Researcher: The target is the phosphocarrier protein HPr from Chlamydiales: MKKFSFAVTVTSPQGLHTRPATFIVKLLKGFSSTVTFTFNGETVNAKSVMNILLLAADQNSKIEVTVEGSDADLLKESLIKVFEQGFMERCNGG

The starting nanobody, numbered sequentially along its chain, is: QVQLQESGGGLVQAGGSLRLSCAASGNTFSGDSMGWYRQAPGKEREFVAAIDFFGVTLYADSVKGRFTISRDNAKNTVYLQMNSLKPEDTAVYYCASYGKDYWGQGTQVTVSS

Modelled complex:
Amino acid sequence: MKKFSFAVTVTSPQGLHTRPATFIVKLLKGFSSTVTFTFNGETVNAKSVMNILLLAADQNSKIEVTVEGSDADLLKESLIKVFEQGFMERCNGG
Amino acid sequence: QVQLQESGGGLVQAGGSLRLSCAASGNTFSGDSMGWYRQAPGKEREFVAAIDFFGVTLYADSVKGRFTISRDNAKNTVYLQMNSLKPEDTAVYYCASYGKDYWGQGTQVTVSS
Repeated sequence: MKKFSFAVTVTSPQGLHTRPATFIVKLLKGFSSTVTFTFNGETVNAKSVMNILLLAADQNSKIEVTVEGSDADLLKESLIKVFEQGFMERCNGG
Repeated sequence: QVQLQESGGGLVQAGGSLRLSCAASGNTFSGDSMGWYRQAPGKEREFVAAIDFFGVTLYADSVKGRFTISRDNAKNTVYLQMNSLKPEDTAVYYCASYGKDYWGQGTQVTVSS
């Protein structure tokens, strides 16, 4: 059972609002690992949209992610990609 | 209940190729991250490859460049394309659903020298 932490940065101009929060939860529910986000001293279970919204993380916020489970390595790679890609909020083009 | 059914295993000569399939029954496959593991006789089960819902992949170093994991979400199926097979790849290969924490029964792959 692996447990570790890493950081992600909110790139969405509007922060972690309802759309990115919903996207993150959909992604994370595909994994068996436990996942928490920590921001400004608050730690929440990241598999809940309401919990992510409660962080009130704006653009450029640095969130510490703690994962524990057998699929933690894949979860890390997946989550980093989502944060780098701006939660799939792209316009046309591709 | 979700069931995972692996197929495509068999006997192949070294340097050959096989394509494993893992099909999920029911409607619980969508959204899950999926993985392949293998276990040779007398050894611990080891990670081979994994893929998330959006297509992000992770591979064990021993199979990078030779194996490719892919998924077809419309068919609820995950694939493992195994090229340049070596005798060391001989094992029972298991498909796993991470979101459901569920495992298939396994399919035997035997690579003869």

Modeller: All structures and binding effects here are computed predictions, not experimental findings.

Researcher: Characterise the predicted binding outcome of L58F/Y98S.

Modeller: Impaired binding is predicted, so the starting nanobody remains the running best. Its CDR2 gains an aromatic ring while its CDR3 loses one. Neither version has a reliable placement on HPr, so contacts cannot explain the difference.

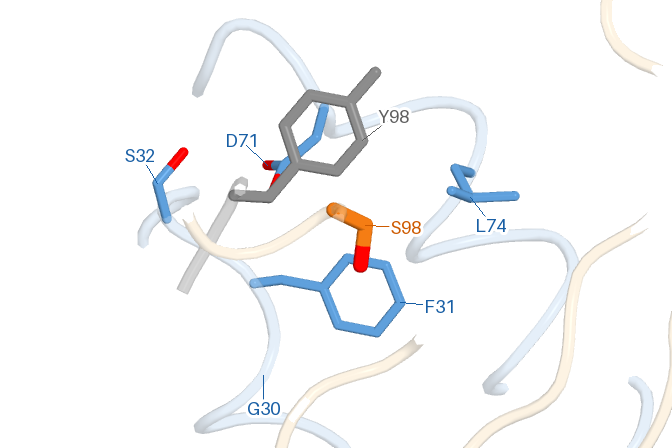
Y98S with target Gly30, Phe31 and Asp71, showing the old side chain in gray, the new one in orange and target residues in blue. In every panel, a dashed line is a polar contact in that particular model; the discussion ignores those that don't recur across predictions.

Researcher: Would F54L/L58G be a step backward?

Modeller: Yes, predicted binding worsens, and the pair is dropped. Both CDR2 mutations remove hydrophobic surface, and glycine adds flexibility. The binding position is still uncertain, so I cannot point to a lost contact.

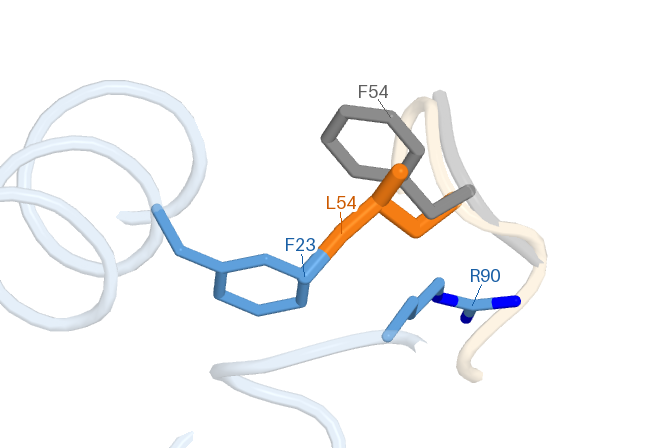
F54L with target Phe23 and Arg90, the old binder overlaid on the new pose.

Researcher: Is D32E/F54I likely to make the binder stickier?

Modeller: Yes, it is predicted to be stickier and becomes the running best. A credible pose now emerges. The binder's Glu32, in CDR1, grazes target Gly30, while Ile54, in CDR2, brushes the target's helical Phe23, Leu27 and Val82. A compact branched side chain may suit that hydrophobic patch, though either mutation could be responsible.

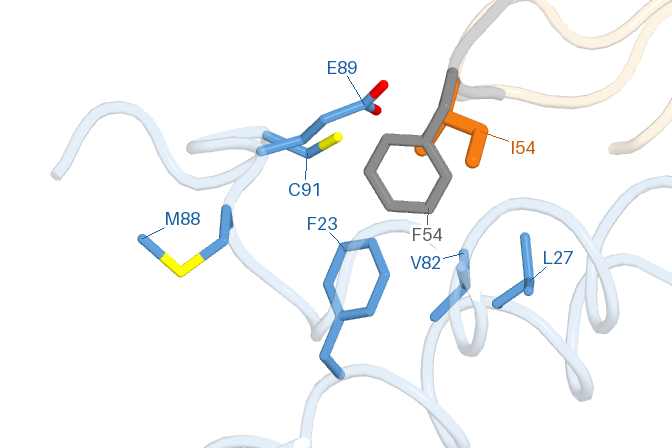
F54I with target Phe23, Leu27 and Val82.

Researcher: True or false: relative to the running best, A50M/T57Y would favor binding.

Modeller: False; it is predicted to disfavor binding strongly, and we keep neither. The binder's Ala50 and Thr57, both in CDR2, lie just within reach of target Leu74. With larger side chains there, the pose becomes uncertain, perhaps through crowding against that helix.

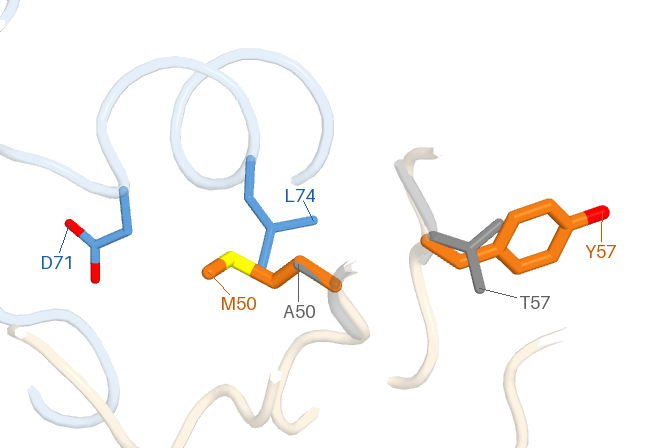
A50M/T57Y overlaid on the earlier pose, with target Asp71 and Leu74.

Researcher: Tell me what S33A/V56T does to predicted affinity.

Modeller: It raises it greatly, giving a new running best. In CDR1, Ala33 keeps serine's backbone-to-backbone hydrogen bond with target Gly30 and its packing on target Phe31, but loses a further bond to the Gly30 backbone. In CDR2, Thr56 retains valine's contacts with target Leu74 and Glu77 and adds Ser78. Threonine resembles valine in shape but carries a hydroxyl, which may suit this partly polar helix face. The two contributions cannot be separated.

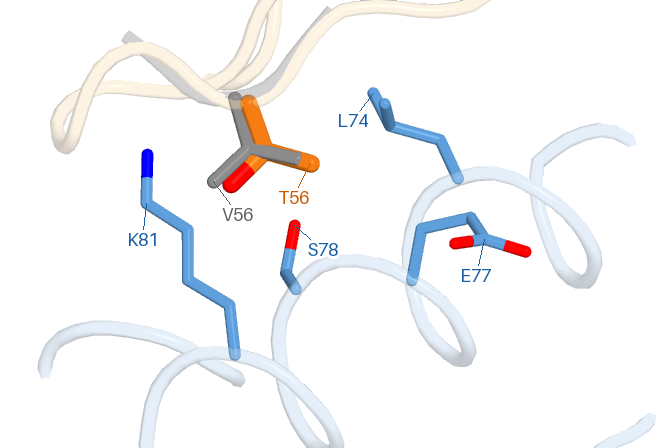
V56T with target Leu74, Glu77 and Ser78.

Researcher: Does the F53W/T56N variant lose or gain affinity?

Modeller: It loses a great deal of predicted affinity and is set aside. The binder's Phe53, in CDR2, rests against target Phe23, Lys26 and Leu27. Tryptophan may be too bulky there, while asparagine lacks the branched shape Thr56 presents to the neighbouring helix. The variant finds no dependable pose.

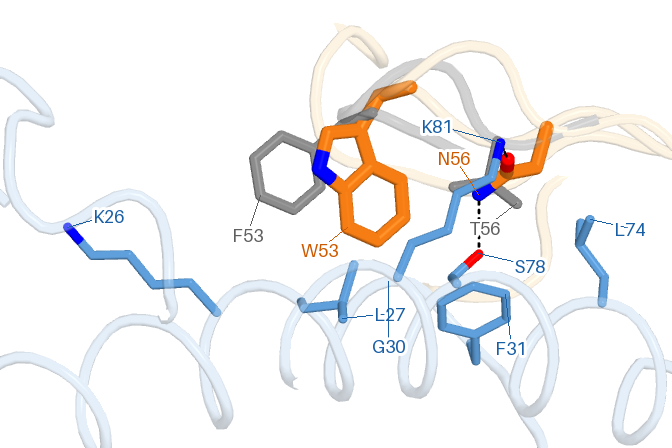
F53W/T56N with target Lys26, Leu27, Leu74 and Ser78.

Researcher: How would you characterise the outcome of F53S/T56D?

Modeller: Predicted binding is severely impaired, so the running best stands. Serine removes the binder's ring from a largely nonpolar surface, and aspartate brings a negative charge to the position beside target Glu77. Either could explain why the model no longer places the binder reliably.

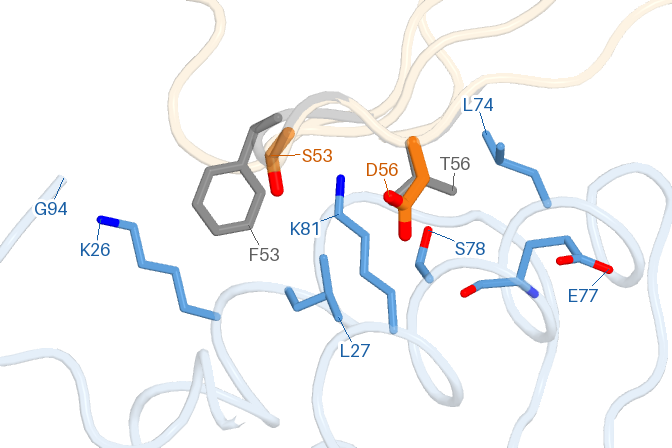
F53S/T56D overlaid on the earlier pose, with target Lys26, Leu27 and Glu77.

Researcher: Would I54D/T57V be a step backward?

Modeller: Yes, a large one in the predictions, and it goes no further. In the running best, Ile54 nestles against target Leu27 and Phe87, where burying a carboxylate would probably be costly. Valine keeps the shape of the binder's Thr57, which only skims target Leu74. I suspect the aspartate more, but the pair leaves no clear pose to examine.

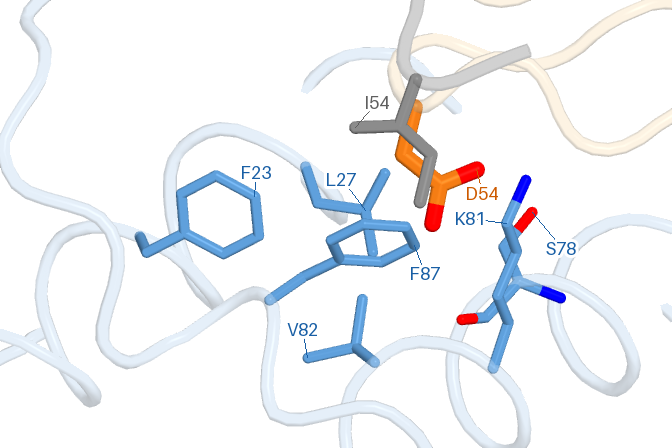
I54D overlaid on the earlier pose, with target Leu27, Val82 and Phe87.

Researcher: Is A50Y/F53E likely to make the binder stickier?

Modeller: No, it is predicted to be far less sticky, with no settled pose, and is discarded. Tyrosine adds bulk where the binder's Ala50 grazes target Leu74. Glutamate at binder position 53 could in principle pair with target Lys26, but it gives up the ring's packing on target Phe23 and Leu27.

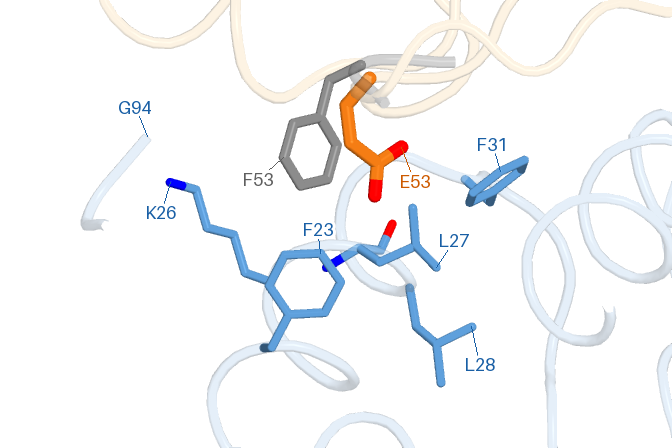
F53E overlaid on the earlier pose, with target Phe23, Lys26 and Leu27.

Researcher: True or false: T56D/Y98L would favor binding.

Modeller: False; predicted binding falls sharply, and the running best is unchanged. The binder's Tyr98, in CDR3, lies against the target's loop residues Phe31 and Asp71, and leucine offers neither its flat ring nor its hydroxyl. Asp56 may again be repelled by target Glu77, so the loss of a defined pose cannot be pinned on leucine.

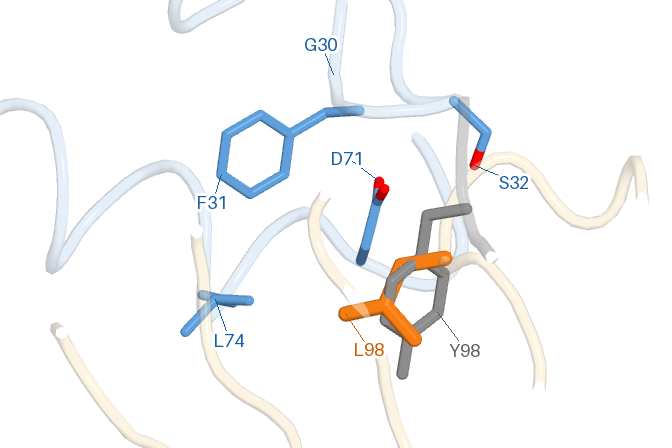
Y98L overlaid on the earlier pose, with target Phe31 and Asp71.

Researcher: What does I54F/L58V do to affinity?

Modeller: It lowers predicted affinity greatly and is not kept, although a pose survives. The restored Phe54 contacts target Phe23 and Leu27, where isoleucine meets Leu27 and Phe87. Val58 retains leucine's contacts with target Asp73 and Leu74 and adds Glu77.

The binder's Ala50 and Asp52 also settle onto target Leu74, but its Thr56 leaves that residue, and its Phe53 loses target Lys26 and Leu27. The larger ring may shift CDR2, with the new contacts failing to make up for the old.

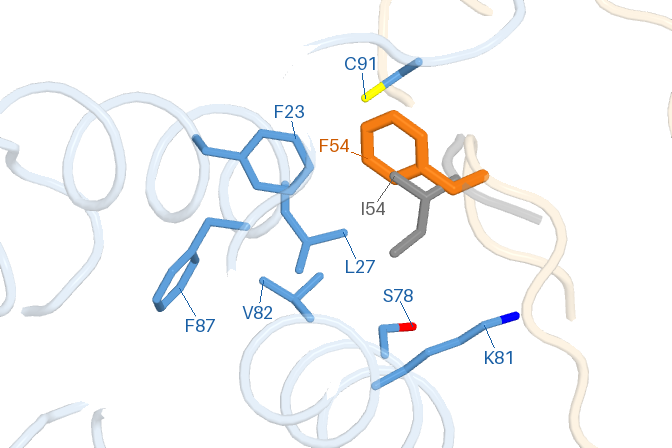
I54F with target Phe23, Leu27 and Phe87.

Researcher: Does I54S/T56D lose or gain affinity relative to the running best?

Modeller: It loses heavily in the model and is dropped. Serine is probably too small and polar to replace the binder's Ile54 against target Leu27 and Phe87, and Asp56 again puts a like charge near target Glu77. No convincing pose remains.

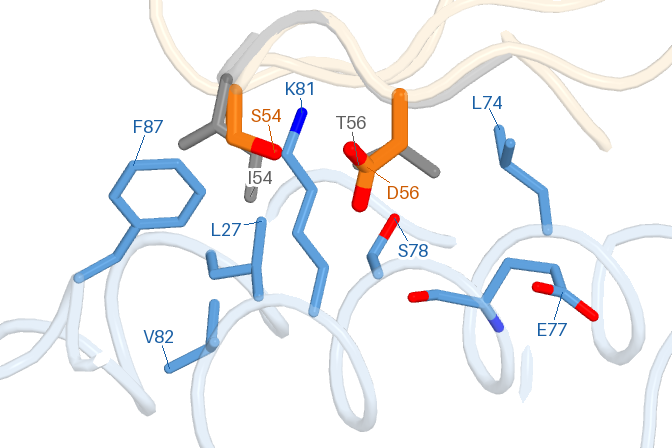
I54S/T56D overlaid on the earlier pose, with target Leu27, Glu77 and Phe87.

Researcher: Characterise the outcome of D52P/G99R.

Modeller: Predicted binding is badly impaired, so neither carries forward. The binder's Asp52, in CDR2, touches target Phe31 and hydrogen-bonds to target Ser78, a bond proline's side chain cannot make. Its Gly99, in CDR3, pairs backbone to backbone with target Gly30, and arginine may obstruct that close approach. The variant's placement is uncertain.

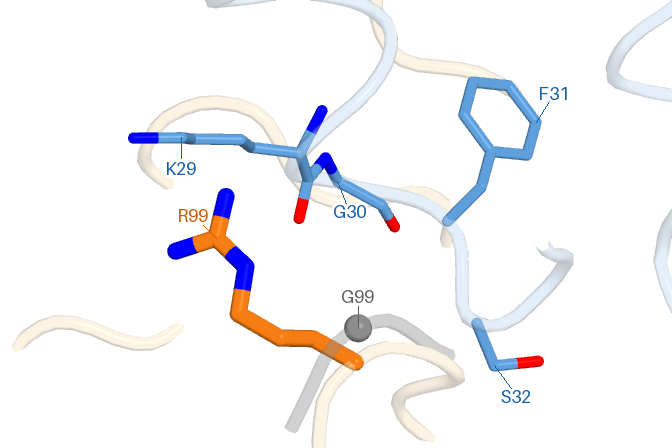
G99R overlaid on the earlier pose, with target Lys29, Gly30 and Phe31.

Researcher: Would I51L/L58F be a step backward?

Modeller: Yes, predicted binding worsens greatly, and we keep the running best. In CDR2, Ile51 makes only glancing contact with target Leu74, while Leu58 leans on target Asp73 and Leu74. Both replacements are hydrophobic, yet the pose becomes unreliable, which suggests that shape matters here.

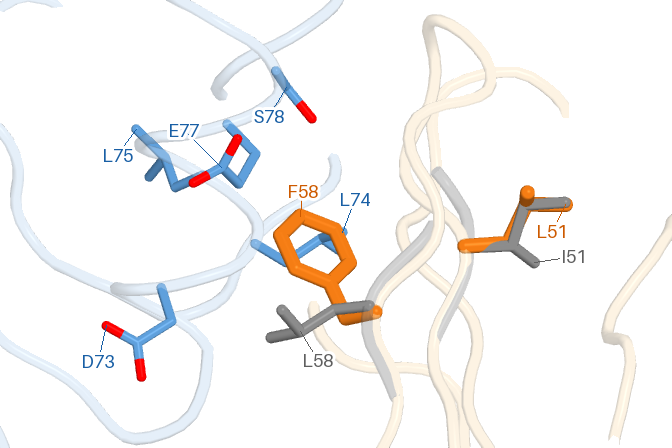
I51L/L58F overlaid on the earlier pose, with target Asp73, Leu74 and Glu77.

Researcher: Is D52S/D101N likely to make the binder stickier?

Modeller: Yes, it is predicted to be stickier and takes over as the running best. The binder's Ser52 preserves the hydrogen bond to target Ser78 and packs against target Leu74 instead of Phe31. Its Ile54 gains target Phe23 and Lys81, though its Phe53 loses Leu27. A small neutral side chain may sit more easily among these hydrophobic residues than aspartate. CDR3 position 101 makes no lasting target contact before or after, but removing its charge could still contribute.

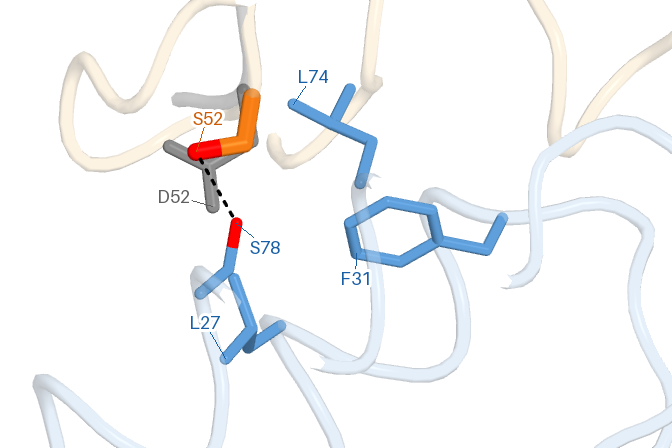
D52S with target Phe31, Leu74 and Ser78.

Researcher: True or false: F53I/Y98F would favor binding.

Modeller: False; it is predicted to disfavor binding strongly and is not adopted. The binder's Phe53 rests on target Lys26, whereas isoleucine only brushes target Leu27, and neighbouring Ile54 loses target Phe23. Phe98 keeps tyrosine's contact with target Asp71. The contact changes point toward position 53, though the missing hydroxyl may also matter.

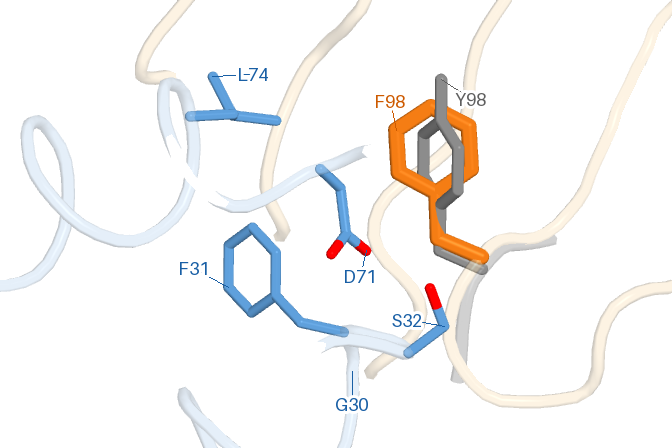
Y98F with target Gly30, Phe31 and Asp71.

Researcher: Which design is best overall, and what does this target want?

Modeller: The best carries D32E/S33A/D52S/F54I/V56T/D101N, with a well-defined modelled interface and far better predicted binding than the start: QVQLQESGGGLVQAGGSLRLSCAASGNTFSGEAMGWYRQAPGKEREFVAAISFIGTTLYADSVKGRFTISRDNAKNTVYLQMNSLKPEDTAVYYCASYGKNYWGQGTQVTVSS

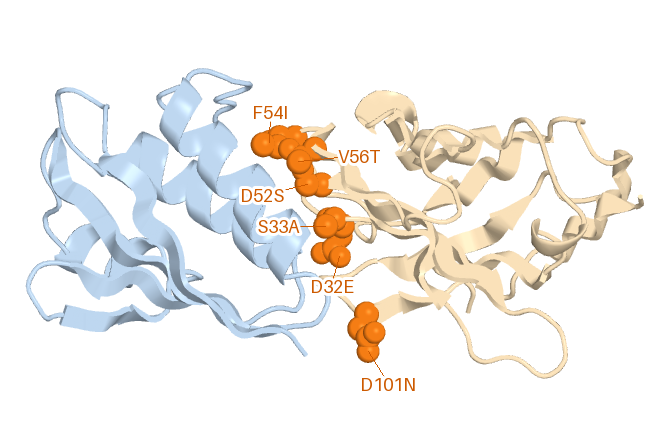
The final complex, with the target pale blue, the binder pale orange and side chains that differ from the start as orange spheres.

Modeller: The predictions favor a CDR2 fitted closely to the target's helices. They favor small, neutral Ser52 bonding to target Ser78, aromatic Phe53 on target Lys26, and branched, hydrophobic Ile54 against target Phe23, Leu27, Ser78 and Lys81. Compact Thr56 and aliphatic Leu58 flank target Leu74. At the target's loops, the binder's small Ala33 and Gly99 make backbone hydrogen bonds with Gly30, while its Tyr98 rests on Asp71.

Since mutations come in pairs, individual preferences remain inferences. The predictions argue against negative charge at binder positions 53, 54 and 56, added bulk at 50, 58 and 99, proline at 52, and replacing Phe53 or Tyr98.